A binder for this site has to cover hydrophobic side chains that lie among charged groups and exposed backbone. Shielding the former from water is favorable, but burying a polar group without giving it a partner is costly. The target is a bacterial DUF1330 domain-containing protein, and the site spans several strands and nearby loops. The binder is a helical miniprotein of 68 residues.

Target sequence: MGRMTGSEVRMPGALFMSQETHRYEILIGMRVDDEDGYKRYRAGMTPILESMGGSFRYDMRVSELLKGEATDPFNRLFLMSFPDQATSERFFSDPGYQAVKRAHFVDSVRSYTEIARI

Starting binder sequence: PSKEELEELLQFLEDNRNEYTDEVREETIRFFEELGLELYARIVAGVEYNRALVDLLIKVVEFMIKQQ

Modelled complex:
């Protein structure tokens, strides 16, 4: 049960909106220090993500952000898109995903922030 | 920000959806700042101002409106 995304600001009443194609999407800002390691992470986790109907959207590099801040400014911005919240929870709990994360993510990414859940 | 303010921002983004000039970028930053959405203003300032960013901003603002 050790999931970093577990802090739920409740929007649960909106879980069942009438929108027929509603997805569960997380906007993430991230500080990547090792680009090659991060590429290995993406290569390992993307097939798992896609097998569950997930995808990346609006994947962007950030050249300068939060000018004047001393904290780890992020240099990547992207949206992770899932069919629903339960699928996101299964993905992040997936043992195959966690193995890829241990192998490549921990040493490549200094920090990340869930900016919003859309 | 109020629903009305968010709808004004959304209208601005949609009206300028295909214009990626420094002028539109600066106005977008100002709009987010005026609404107290400082994190998003900083995102706009730090990301290449292009179709992907604008489409993301529209999606974010649409979501905010739905939460009202």
């Amino acid at each position: 049960m050790g999931r970093m995304t577990g802090s739920e600001v409740r929007m649960p009443g909106a879980l069942f909106m009438s929108q027929e194609t509603h997805r569960y999407e997380i906007l993430i800002g991230m500080r990547v220090d090792d680009e090659d390691g991060y590429k290995r992470y993406r290569a390992g986790m993307t097939p798992i993500l896609e097998s569950m109907g997930g995808s990346f959207r609006y994947d962007m590099r950030v050249s300068e952000l939060l000018k004047g801040e001393a904290t780890d400014p992020f240099n990547r911005l992207f949206l992770m898109s899932f069919p629903d919240q339960a699928t996101s929870e299964r993905f992040f709990s997936d043992p195959g995903y966690q193995a890829v994360k241990r192998a490549h993510f921990v040493d490549s990414v200094r920090s990340y922030t869930e900016i919003a859940r859309i | 920000p109020s629903k009305e303010e968010l709808e004004e921002l959304l209208q601005f983004l949609e009206d300028n959806r295909n214009e990626y000039t420094d002028e539109v970028r600066e106005e977008t930053i100002r709009f987010f700042e005026e609404l107290g959405l400082e994190l998003y203003a900083r995102i706009v300032a730090g990301v290449e101002y292009n179709r992907a960013l604008v489409d993301l901003l529209i999606k974010v603002v649409e979501f905010m409106i739905k939460q009202q």

All structures and changes in binding described here are computed, and none is measured in the lab. Each mutant makes one swap in the running best binder, which at first is the starting design.

## Mutant 1: serine at position 59

The first swap puts serine in place of Lys59, on the binder's fourth helix. The lysine forms a salt bridge with target Glu25, rests against target Leu79 and Ile118, and lies near the like charge of target Arg57. This mutant's predicted grip on the target is far looser than before, and the starting design stays.

No reliable bound arrangement emerges. Serine is probably too short to replace either the charge pair or the hydrocarbon contact, a loss that outweighs any relief from repulsion.

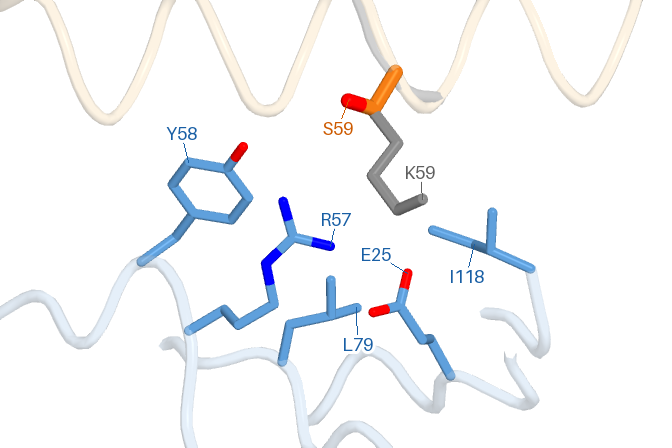
Serine in place of Lys59 is overlaid on the earlier pose near target Glu25, Arg57, Leu79 and Ile118, with the old side chain gray, the new one orange and target residues blue. Throughout, dashed lines are the polar contacts of just the one model drawn; the text counts only contacts that most of the models share.

## Mutant 2: tryptophan at position 56

On the same helix, tryptophan goes in place of Leu56, which nestles against target Leu27, Tyr58 and Met60. The tryptophan form is predicted to perform far worse than the running best, so leucine stays.

The binder cannot be placed with confidence. Both residues are hydrophobic, which suggests that the large indole ring does not fit this patch.

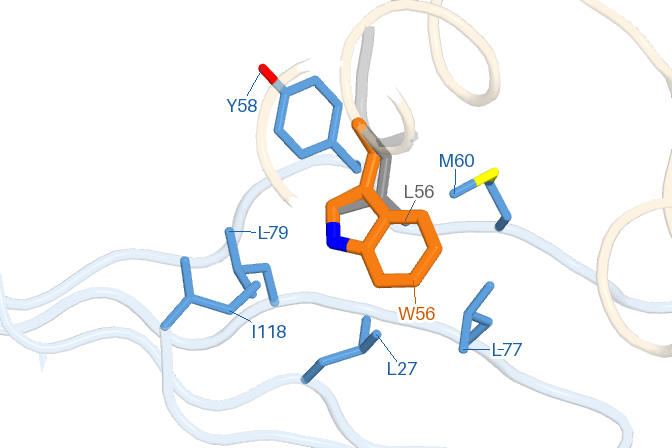
Tryptophan in place of Leu56 is overlaid on the earlier pose near target Leu27, Tyr58 and Met60.

## Mutant 3: histidine at position 63

This mutant has histidine in place of Phe63, a fourth-helix residue that lies against target Arg117 and Ile118. With this swap, the target is expected to find the binder a tighter partner, and the mutant becomes the running best.

Histidine still touches target Ile118 and adds a hydrogen bond to the backbone of target Arg117. A polar ring apparently suits this spot because it offers both a flat surface and a partner for exposed backbone.

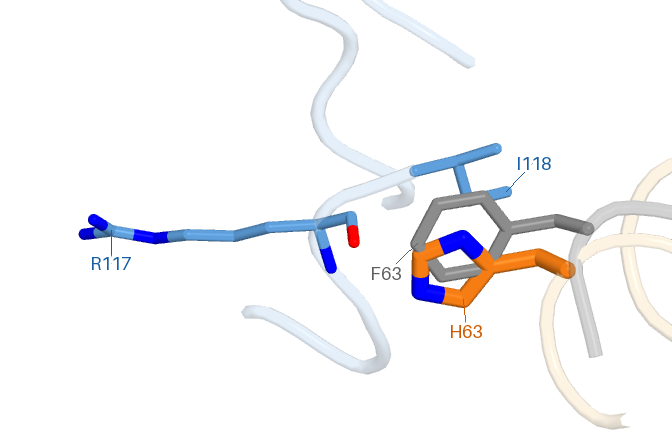
Histidine in place of Phe63 is shown with target Arg117 and Ile118.

## Mutant 4: aspartate at position 47

In the loop between the binder's third and fourth helices, aspartate goes in place of Val47, which contacts target Met60 and Val62. Following the swap, the modelled complex is far less stable, and valine is retained.

There is no trustworthy pose to inspect. A carboxylate here would presumably have to shed water beside nonpolar side chains that offer it nothing in return.

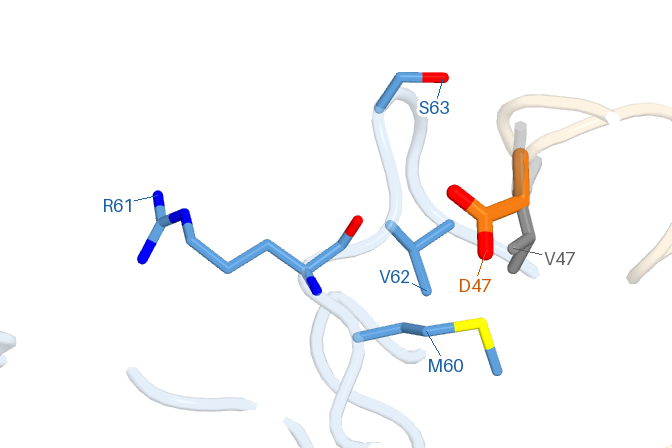
Aspartate in place of Val47 is shown with target Met60, Arg61 and Val62.

## Mutant 5: lysine at position 46

Consider lysine in place of Gly46, at the end of the third helix, where the glycine's backbone hydrogen-bonds to target Ser63. The swap greatly worsens predicted binding and is set aside.

Lysine keeps the bond between backbones, touches target Val62 and forms a salt bridge with target Asp72. However, the other hydrogen bond to target Ser63 disappears, and binder Arg42 leaves target Leu66. These losses may contribute, though they do not clearly explain so large a drop.

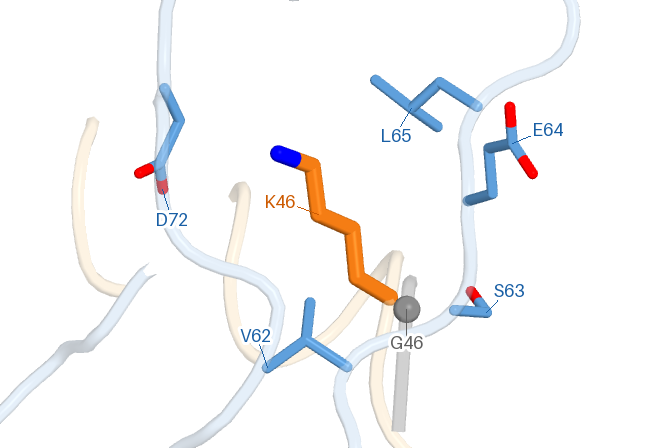
Lysine in place of Gly46 is shown with target Val62, Ser63 and Asp72.

## Mutant 6: arginine at position 46

Next comes arginine in place of Gly46, whose hold on target Ser63 is through backbone alone. For this mutant, the computed strength of binding grows, and it becomes the running best, carrying Arg46 alongside His63.

Arginine preserves the glycine's bonds, lies along target Val62 and Leu65, and hydrogen-bonds to the backbone of target Ser63, Asp72 and Phe74. Binder Arg42 again leaves target Leu66, but now pairs with target Asp72. The likely advantage over lysine is the flat guanidinium group, which can donate hydrogen bonds across a wider span.

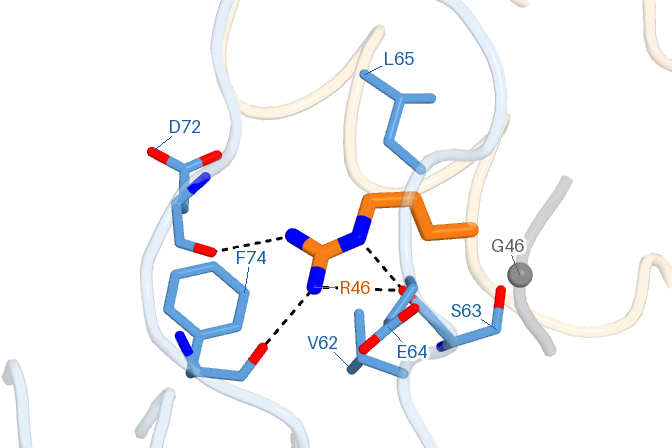
Arginine in place of Gly46 is shown with target Val62, Ser63, Leu65, Asp72 and Phe74.

## Mutant 7: serine at position 46

Serine now goes in place of Arg46, which reaches target Val62, Ser63, Leu65, Asp72 and Phe74. The mutant's modelled grip is looser than before, so arginine stays.

Serine retains only the hydrogen bonds from its backbone to target Ser63. Binder Leu39 and Ile43 lose touch with target Phe74, and binder Arg42 loses its salt bridge. The long arginine side chain thus seems to support neighboring contacts as well as its own.

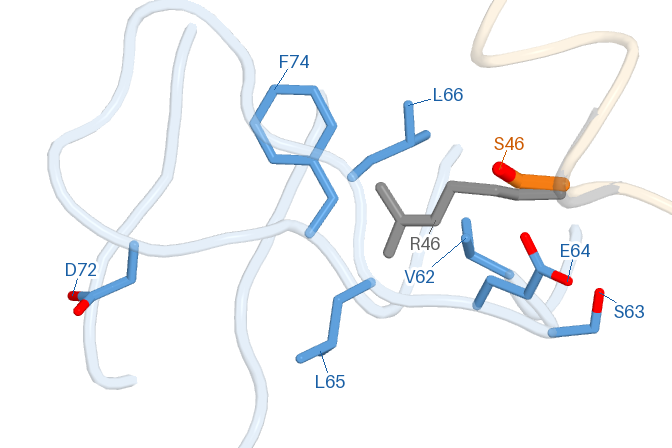
Serine in place of Arg46 is shown with target Val62, Ser63, Asp72 and Phe74.

## Mutant 8: glutamine at position 46

Glutamine in place of Arg46 brings a neutral amide to the position that bonds with the backbone of target Ser63, Asp72 and Phe74. Against the target, this form is predicted to perform far worse than the running best, and it is dropped.

Glutamine touches target Val62 and Pro73 but makes none of those hydrogen bonds. Binder Arg42 also parts from target Asp72, and binder Val47 from target Met60. The loss of even the backbone pairing suggests that this segment shifts out of position.

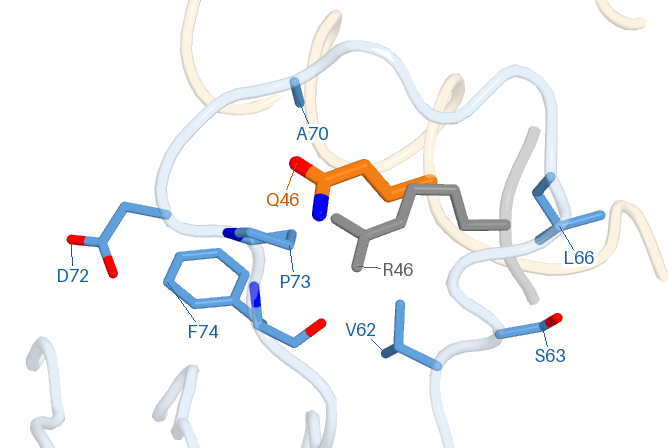
Glutamine in place of Arg46 is shown with target Val62, Ser63, Asp72 and Pro73.

## Mutant 9: threonine at position 59

This swap puts threonine in place of Lys59, the partner of target Glu25, Leu79 and Ile118. The target is expected to find the resulting binder a looser partner, so lysine is kept.

Threonine touches only target Ile118. Binder Leu39 and Ile43 also lose target Phe74, and binder Tyr40 loses target Ile115. Threonine's methyl group may save some packing that serine cannot, but it offers no substitute for the salt bridge.

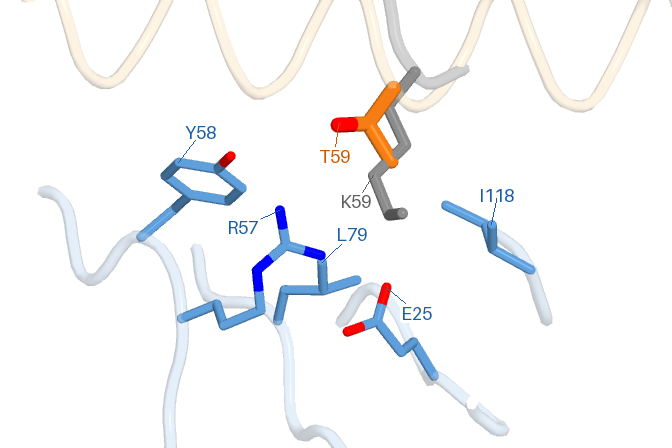
Threonine in place of Lys59 is shown with target Glu25, Leu79 and Ile118.

## Mutant 10: tryptophan at position 59

Here tryptophan stands in place of Lys59, whose stem contacts target Leu79 and Ile118 while its tip meets target Glu25. After this swap, the complex is computed to be much less stable, and the running best is unchanged.

The bound position is uncertain. Hydrophobic bulk seems a poor replacement for a slender, flexible chain ending in a positive charge.

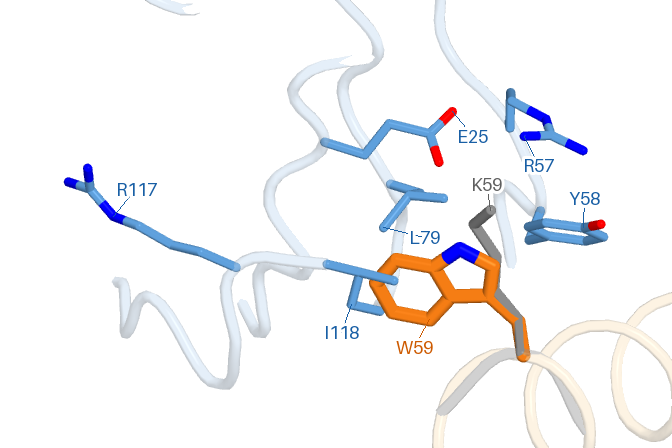
Tryptophan in place of Lys59 is overlaid on the earlier pose near target Glu25, Leu79 and Ile118.

## Mutant 11: isoleucine at position 56

Consider isoleucine in place of Leu56, which in the running best touches target Leu27 and Tyr58. The swap sharply worsens predicted binding, and leucine remains.

Isoleucine keeps those contacts and adds target Met60, while target Tyr58 gains a contact with binder Ala52 and a hydrogen bond with binder Asp55. The contacts therefore do not explain the result. Branching closer to the backbone may suit the helix or the patch less well.

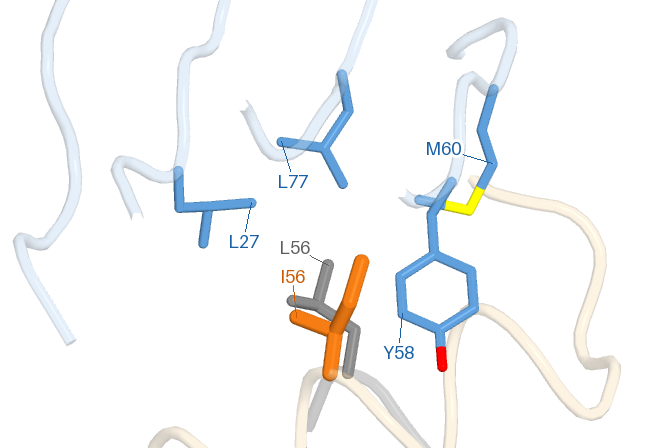
Isoleucine in place of Leu56 is shown with target Leu27, Tyr58 and Met60.

## Mutant 12: serine at position 42

On the third helix, serine goes in place of Arg42, which forms a salt bridge with target Asp72. The predicted strength of binding grows, and Ser42 joins Arg46 and His63 in the running best.

Serine hydrogen-bonds to target Asp72, while binder Arg46 takes over the salt bridge and gains contact with target Ala70. Arg46 gives up its side-chain bonds to the backbone of target Ser63 and Asp72, and binder Ile43 loses target Phe74. Plausibly, two arginines a helical turn apart crowd the same carboxylate, and a small polar residue eases the competition.

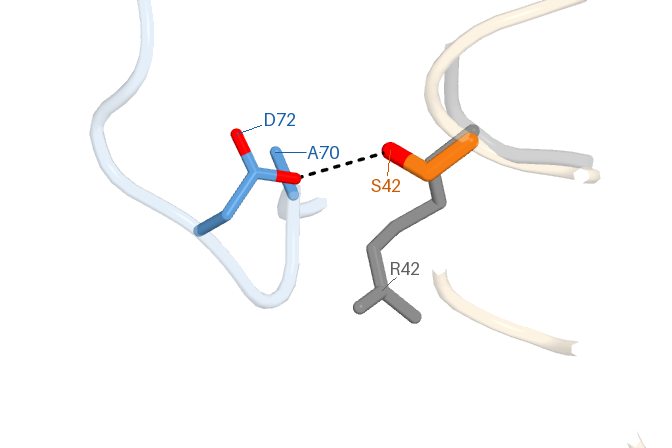
Serine in place of Arg42 is shown with target Ala70 and Asp72.

## Mutant 13: tyrosine at position 46

This mutant carries tyrosine in place of Arg46, which now pairs with target Asp72, bonds to target Ser63 and Phe74, and touches target Val62, Leu65 and Ala70. Its computed grip is much looser than before, so arginine is retained.

Tyrosine keeps the backbone's bonds to target Ser63 but lies against target Glu64 and Leu66. The salt bridge is gone, and binder Leu39 and Ser42 also lose target Asp72. The ring apparently points elsewhere and leaves that acidic residue unengaged.

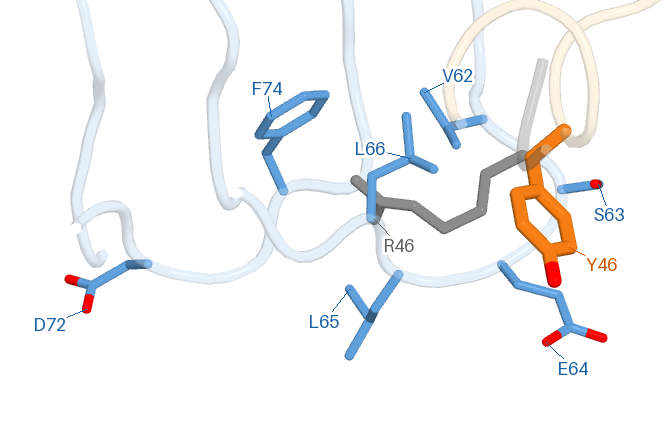
Tyrosine in place of Arg46 is shown with target Ser63, Glu64, Leu66 and Asp72.

## Mutant 14: aspartate at position 52

Early in the fourth helix, aspartate goes in place of Ala52, which only grazes target Tyr58 and Met60. This form is predicted to perform about on a par with the running best and is not carried forward.

Aspartate rests against target Tyr58. The position probably lies at the rim of the interface, where a charge can remain in water at little cost or benefit.

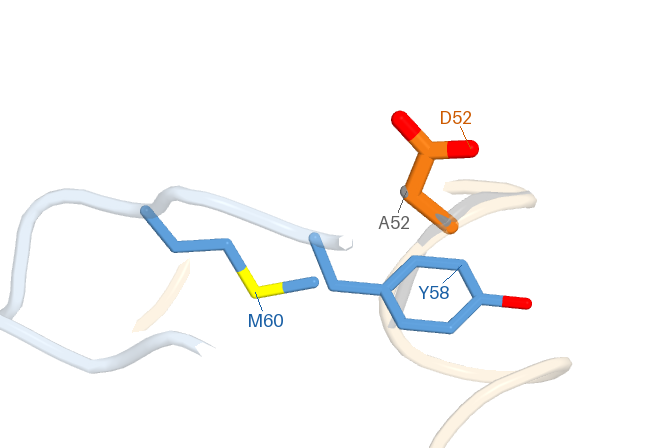
Aspartate in place of Ala52 is shown with target Tyr58 and Met60.

## Mutant 15: glutamate at position 47

The binder's loop receives glutamate in place of Val47, the neighbor of target Met60 and Val62. With glutamate built in, the target is expected to find the binder a far looser partner, and valine stays.

No dependable pose results. As with the shorter aspartate, the likely difficulty is a negative charge facing a nonpolar surface.

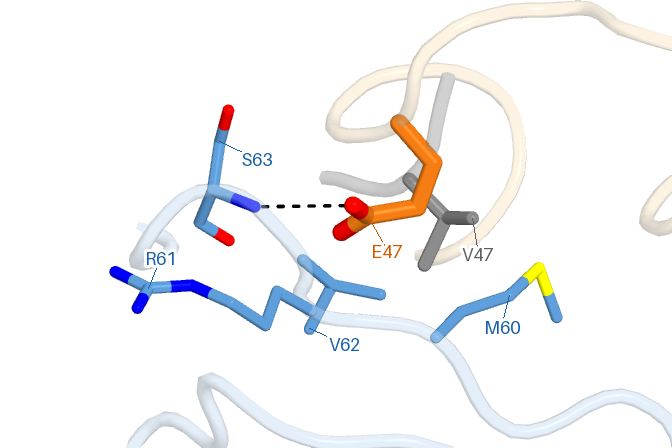
Glutamate in place of Val47 is shown with target Met60, Arg61 and Val62.

## Mutant 16: leucine at position 43

On the third helix, leucine goes in place of Ile43, which sits against target Leu77. Following the swap, the modelled complex is far less stable, so isoleucine is kept.

Leucine still touches target Leu77, but binder Leu39 loses target Asp72. Binder Arg46 loses its packing against target Ser63 and Ala70, although it regains a hydrogen bond to the former's backbone. Altered branching may disturb these neighbors, but such modest shifts only partly account for the drop.

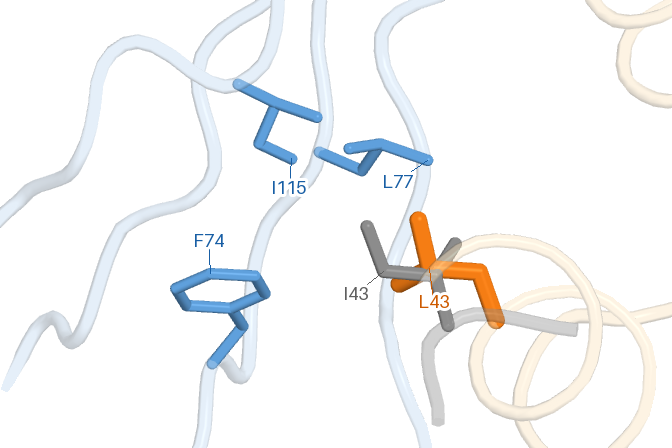
Leucine in place of Ile43 is shown with target Phe74, Leu77 and Ile115.

## Mutant 17: asparagine at position 59

Take asparagine in place of Lys59, which still pairs with target Glu25 and lies across target Leu79 and Ile118. The swap greatly weakens computed binding, and lysine remains.

The binder has no well-defined placement. A short, neutral amide presumably supplies neither the charge nor the hydrocarbon length that this position needs.

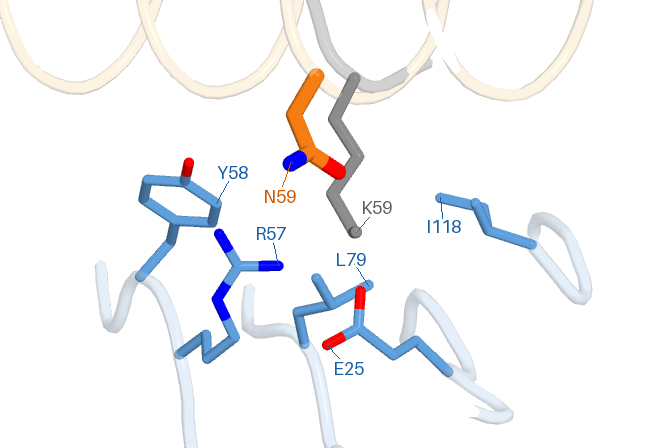
Asparagine in place of Lys59 is overlaid on the earlier pose near target Glu25, Leu79 and Ile118.

## Mutant 18: lysine at position 25

On the second helix, lysine goes in place of Arg25, a binder residue with no lasting contact with the target. The predicted strength of binding persists at about the same level, and the running best stands.

Lysine likewise makes no consistent contact. Exchanging one positive side chain for another away from the interface probably changes little that the target encounters.

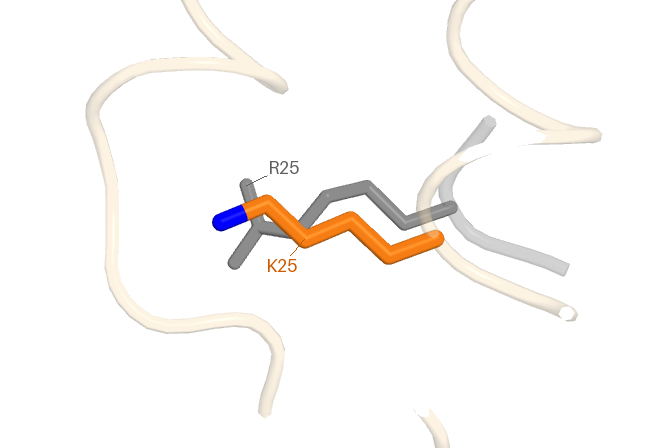
Lysine in place of Arg25 is shown with no target residue near enough to draw.

## What the predictions favor

The best design overall is mutant 12, with serine in place of Arg42, arginine in place of Gly46 and histidine in place of Phe63. It is predicted to bind far better than the starting design, and its interface is modelled with confidence.

Final binder sequence: PSKEELEELLQFLEDNRNEYTDEVREETIRFFEELGLELYASIVARVEYNRALVDLLIKVVEHMIKQQ

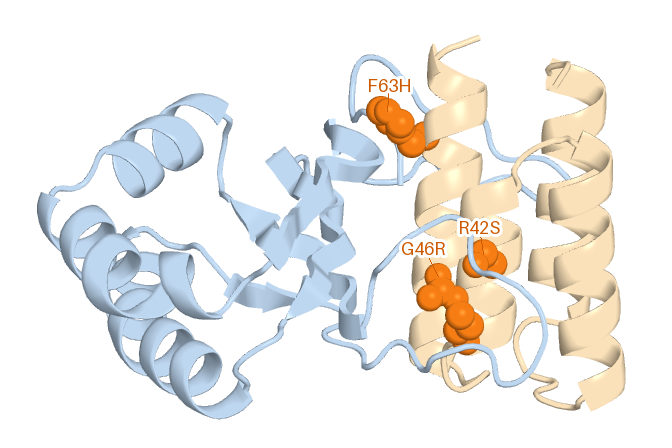
The whole final complex shows the target in pale blue and the binder in pale orange, with side chains that differ from the start as orange spheres.

The predictions favor a closely fitted aliphatic center: binder Ile43 on target Leu77, binder Val47 on target Met60 and Val62, and binder Leu56 on target Leu27, Tyr58 and Met60. Binder Leu39, Tyr40, Leu53 and Asp55 also make contact, but no swap tests them.

Around this center, the favored polar residues each have a specific partner. Binder Lys59 reaches target Glu25 while covering nonpolar surface, and binder His63 hydrogen-bonds to the backbone of target Arg117. Binder Arg46 pairs its backbone with target Ser63 and its charge with target Asp72, and it does better beside a small serine at position 42 than beside another arginine.

The predictions argue against acidic residues at binder position 47, tryptophan at 56, and short or bulky neutral residues at 59. Even conservative swaps call for caution, since lysine at 46, leucine at 43 and isoleucine at 56 all weaken predicted binding greatly. This target appears to want a particular side-chain shape as much as a particular chemistry.